Our target was an HNH endonuclease signature motif containing protein from Mammaliicoccus sciuri, or possibly one domain of it: MLKKIYESKCNEYFVSELGEVLSINKKNKNIKKLKASPDRYGYMKVNINEKTMKVHRLVANAFIDNRENKEQVNHLNGIKSDNRVSNLEWCTRAENTIHAYENGLNKSVKTASRKLSYEEAQEIRKLYKNSDITQRELSKKYKVSLSSINFIIKNKKYKAA

Our starting binder was this nanobody: QVQLVESGGGLVQPGGRLRLSCAASGFTGEILAVQWYRQSPGTERELVAAISLLLGSTDYGDSVKGRFTISRDNAKTTVYLEMNSLKPEDTATYYCSATDIYGRYWGRGTQVTVSS

The site centred on a target loop, K26 to N28, and the strand continuing through K29, N30 and I31. Nearby strands offered the hydrophobic L2, F14, L22 and I24, along with the acidic E12 and E20. Numbering here is sequential along each chain, with no antibody scheme.

Every structure and every effect on binding was a computational prediction, and nothing was measured. Each mutant was built on, and compared with, the best nanobody so far, which I'll call the reference.

## A33S+T99N

We began in CDR1, where A33 grazed target K29 and I31, and in CDR3, where T99 rested on I31. The summary for A33S+T99N was a predicted improvement, and it became the reference.

S33 packed against target K29 and hydrogen-bonded to its backbone, N99 kept the I31 contact, and framework L47 reached target K27. The new hydrogen bond was a plausible reason, though neither change was tested alone.

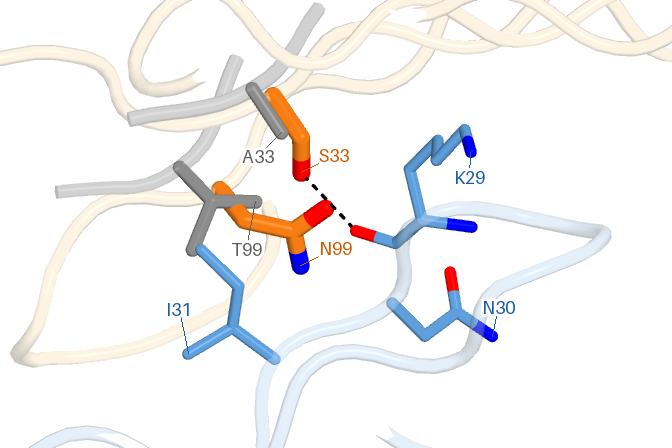
A33S+T99N beside target K29, N30 and I31, with old side chains gray, new ones orange and target residues blue. Throughout, dashed lines are the polar contacts of just the one model drawn; the description keeps to bonds found in a majority of the models.

## G29S

The nanobody's own G29, in CDR1, had no lasting contact with the target. Checked in silico, G29S looked like a wash, and the reference stayed. Serine found no steady partner either, which probably explained the indifference.

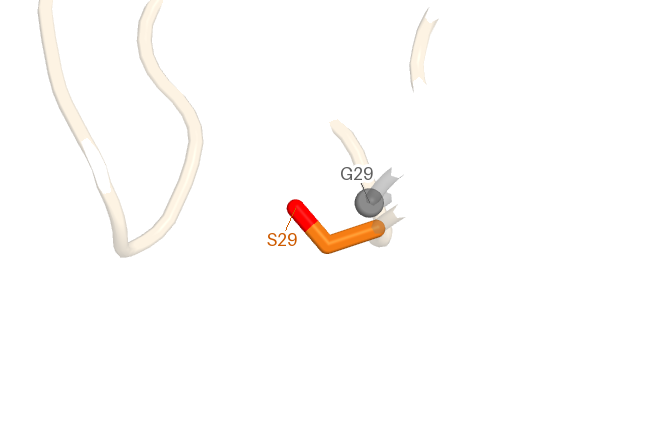
G29S, with no target residue near enough to draw.

## I51V+L54V

In CDR2, I51 brushed target K29, while L54 lay against target L2 and F14. With I51V+L54V, the nanobody was predicted to bind less readily, so neither change was kept.

No reliable pose emerged. Valine may have been too short to reach the hydrophobic patch from position 54, or trimming I51 may have loosened CDR2.

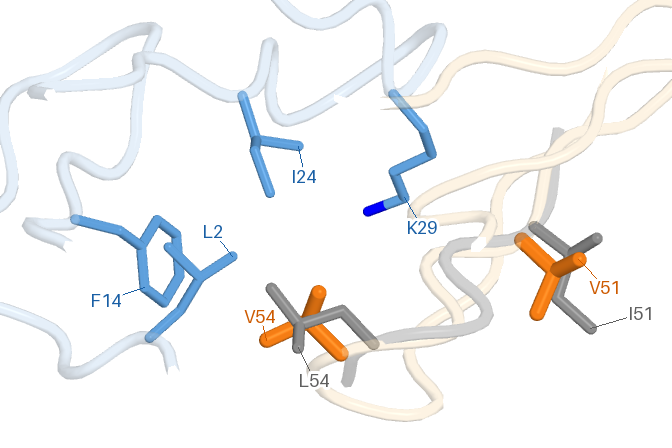
I51V+L54V with target L2, F14, I24 and K29.

## Q35E+L55Y

Nanobody Q35 hydrogen-bonded to the backbone of target N28 and K29, and L55 leaned on target F14. For Q35E+L55Y, the computed verdict was a large setback.

The complex was too uncertain to read. Glutamate lacks glutamine's hydrogen-bond donor, which could have cost the backbone bonds, while tyrosine may have crowded F14.

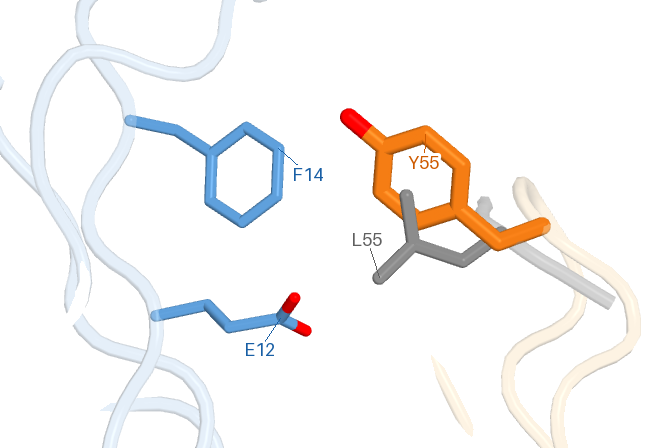
L55Y laid onto the reference pose, near target E12 and F14.

## S33I+L54Y

Nanobody S33 held the backbone of target K29, and L54 covered target L2 and F14. In silico, S33I+L54Y looked like a severe downgrade.

The mutant could not be placed with confidence. Both changes added bulk, and isoleucine also removed a bonding hydroxyl, so either might have spoiled the fit.

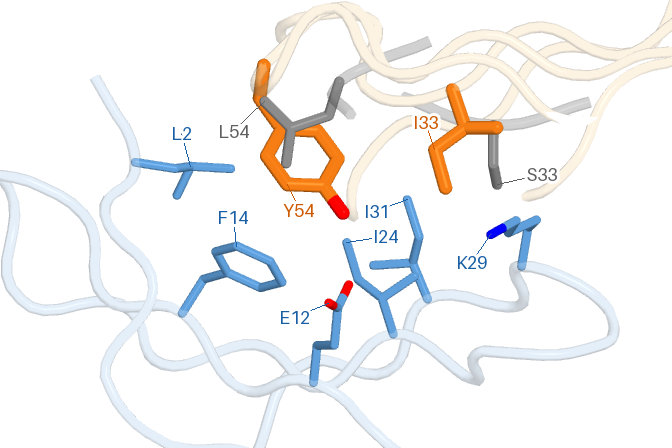
S33I+L54Y among target L2, E12, F14, I24, K29 and I31.

## T58V+N99V

T58 in CDR2 only skimmed target K29, while N99 in CDR3 sat against target I31. Carrying T58V+N99V, the nanobody was expected to bind far less readily.

There were no trustworthy contacts to explain this. Valine might seem a natural neighbour for I31, but both changes removed polar groups that may have supported the nanobody's loops.

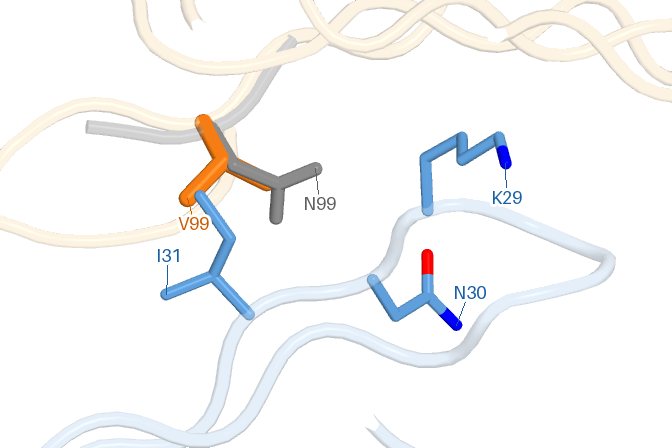
N99V overlaid on the reference pose, with target K29, N30 and I31.

## D59F+I101A

D59 in CDR2 packed against target K27 and formed a salt bridge with it, and I101 in CDR3 touched target E20 and L22. The prediction for D59F+I101A came to a major setback.

The pose was unresolved. Phenylalanine cannot pair with lysine's charge, and alanine offers little packing surface, so both losses could have mattered.

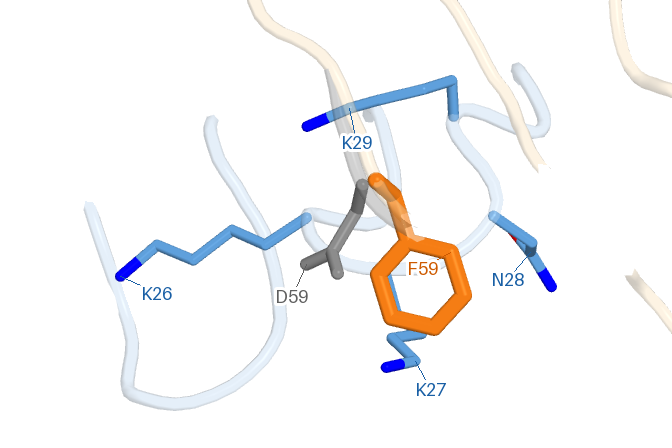
D59F placed on the reference pose, beside target K26, K27, N28 and K29.

## S52Y+I101Y

Nanobody S52 made glancing contact with target K29, and I101 lay on target E20 and L22. Checked computationally, S52Y+I101Y looked like a steep downgrade.

No dependable arrangement was found. One or both rings may have been too large for the available space.

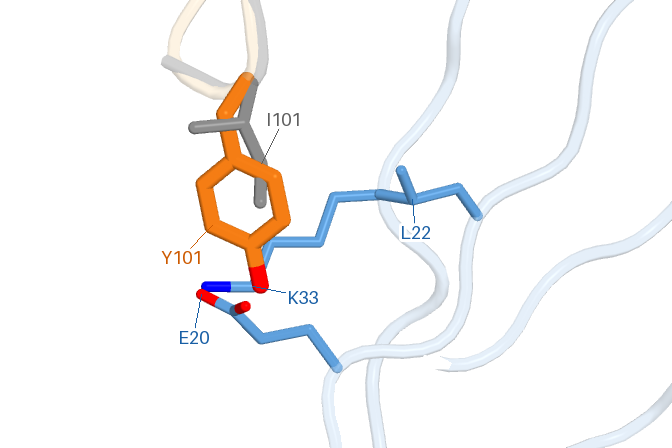
I101Y laid onto the reference pose, with target E20, L22 and K33.

## S33E

Here only nanobody S33 changed, the serine bonded to the backbone of target K29. With S33E, the modelled nanobody bound much less readily.

You might expect an acid to suit a nearby lysine, but the serine's bond had been to the main chain. Without a reliable pose, I could only infer that glutamate was too long and lacked the donor.

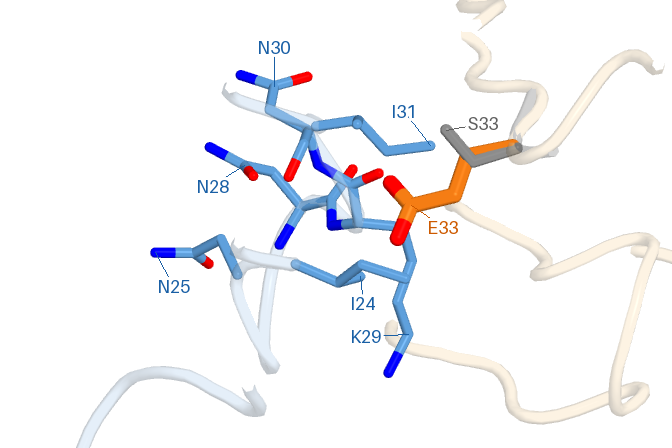
S33E overlaid on the reference pose, among target I24, N25 and N28 to I31.

## V34S+S57T

V34 in CDR1 had no steady target partner, and S57 in CDR2 hydrogen-bonded to target K29. The summary for V34S+S57T was a computed improvement, and both changes entered the reference.

T57 kept that bond, and S34 still had no partner, so the contacts did not explain the gain. Threonine's branch may have steadied the bond, or S34 may have adjusted the nanobody internally.

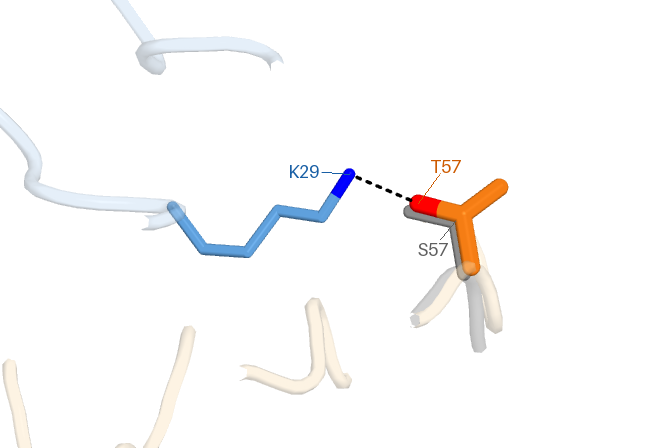
S57T next to target K29.

## S52N

In this reference, nanobody S52 was nestled against target K29. Tested in silico, S52N looked like a sharp downgrade.

The placement was uncertain. Together with the earlier tyrosine mutant, this suggested that position 52 had little room for anything larger than serine.

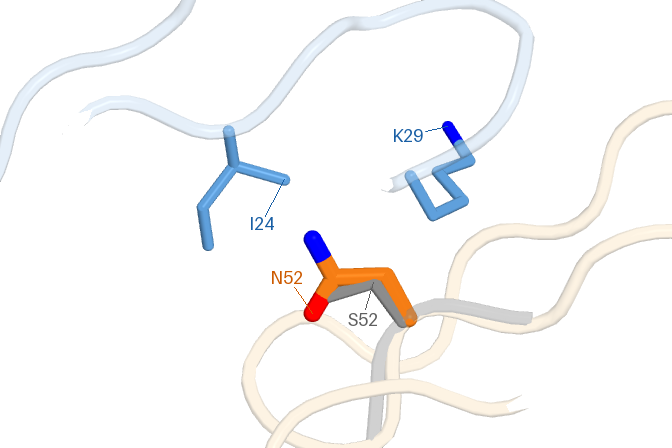
S52N placed on the reference pose, with target I24 and K29.

## D59S+R104D

Nanobody D59 paired with the charge of target K27, and R104 in CDR3 hydrogen-bonded to target N30. Given D59S+R104D, the nanobody was predicted to bind far less readily.

S59 still touched K27 and bonded to its backbone, but the salt bridge was gone, and D104 had no lasting contact. Nanobody Q35 also traded its bond to the target K29 backbone for one to N30. Apparently the new bonds could not repay the losses, though the two changes could not be separated.

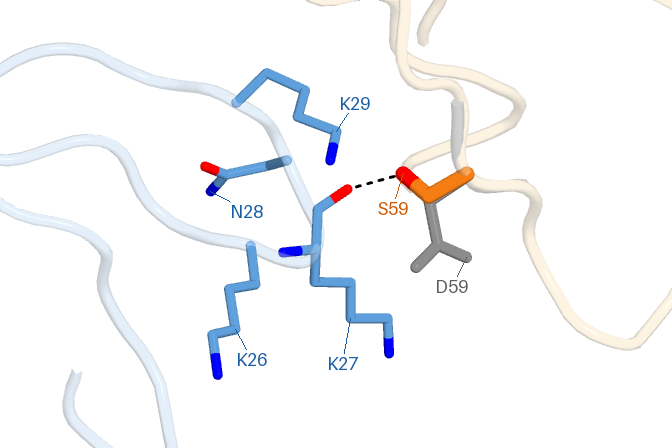
D59S beside target K26, K27, N28 and K29.

## S33G

We returned to nanobody S33, tucked against target K29 and bonded to its backbone. The computed verdict on S33G was a large setback.

No convincing pose formed, and crowding could hardly be the cause. Glycine probably gave up both the bond and the packing, and may have made CDR1 more flexible.

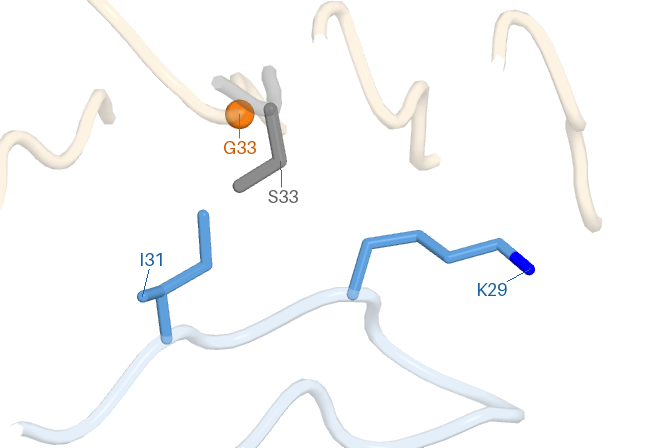
S33G with target K29 and I31.

## N99H

In CDR3, N99 rested on target I31. Checked in silico, N99H looked like an upgrade, and it became the reference.

H99 packed against target N30 and I31, hydrogen-bonding to N30 and to the I31 backbone. Nanobody I101 also regained a contact with target E20. Histidine likely suited this strand because its ring combines a packing face with nitrogens that form hydrogen bonds.

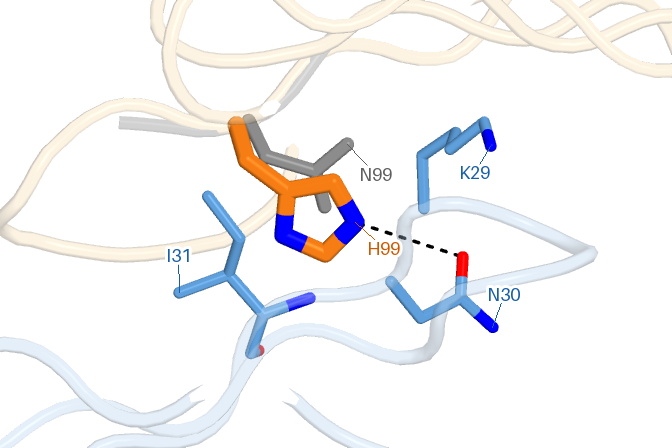
N99H beside target K29, N30 and I31.

## S33Q

Nanobody S33 still held the backbone of target K29. With S33Q, the nanobody was expected to bind much less readily, and the serine stayed.

The pose was again unreliable. Glutamine is neutral and can donate hydrogen bonds, so its length was the likelier problem.

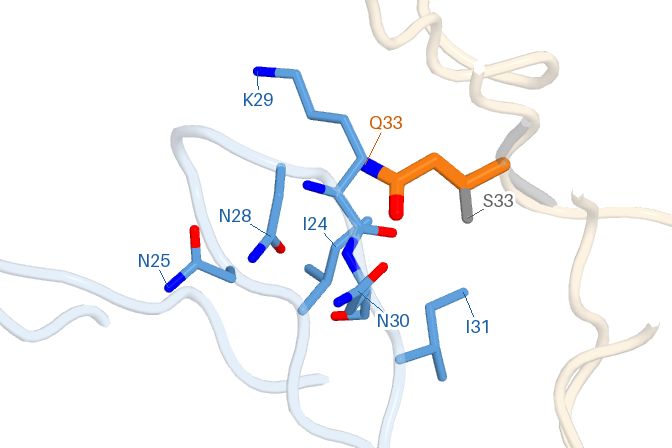
S33Q laid onto the reference pose, among target I24, N25 and N28 to I31.

## What the target wanted

The best design carried A33S+V34S+S57T+T99H: QVQLVESGGGLVQPGGRLRLSCAASGFTGEILSSQWYRQSPGTERELVAAISLLLGTTDYGDSVKGRFTISRDNAKTTVYLEMNSLKPEDTATYYCSAHDIYGRYWGRGTQVTVSS

It was predicted to be far better than the start, though its modelled interface was only moderately confident.

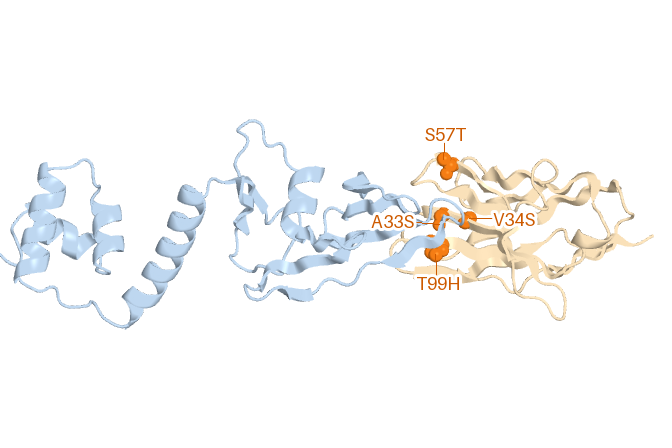
The whole final complex, with the target pale blue, the nanobody pale orange and side chains that differ from the start as orange spheres.

The predictions favored a polar grip on target N28 to I31, much of it through the backbone. Nanobody S33, Q35 and H99 supplied those backbone bonds, while T57 bonded to target K29, and Y37, H99 and R104 to target N30. Histidine at 99 was the only gain traced to a single change. Beside target K29, serine was favored at nanobody positions 33 and 52. Every larger replacement fared badly, as did glycine at 33.

Around that grip, the favored design kept aliphatic side chains: nanobody L32 on target L2 and I31, L54 and L55 around target F14 and I24, and I101 on target E20 and L22. It also kept the acidic D59 opposite target K27. The predictions argued against shrinking 54 or 101, putting tyrosine at 54, 55 or 101, removing the charge at 59, or placing acids at 35 or 104, although all of these warnings came from paired changes.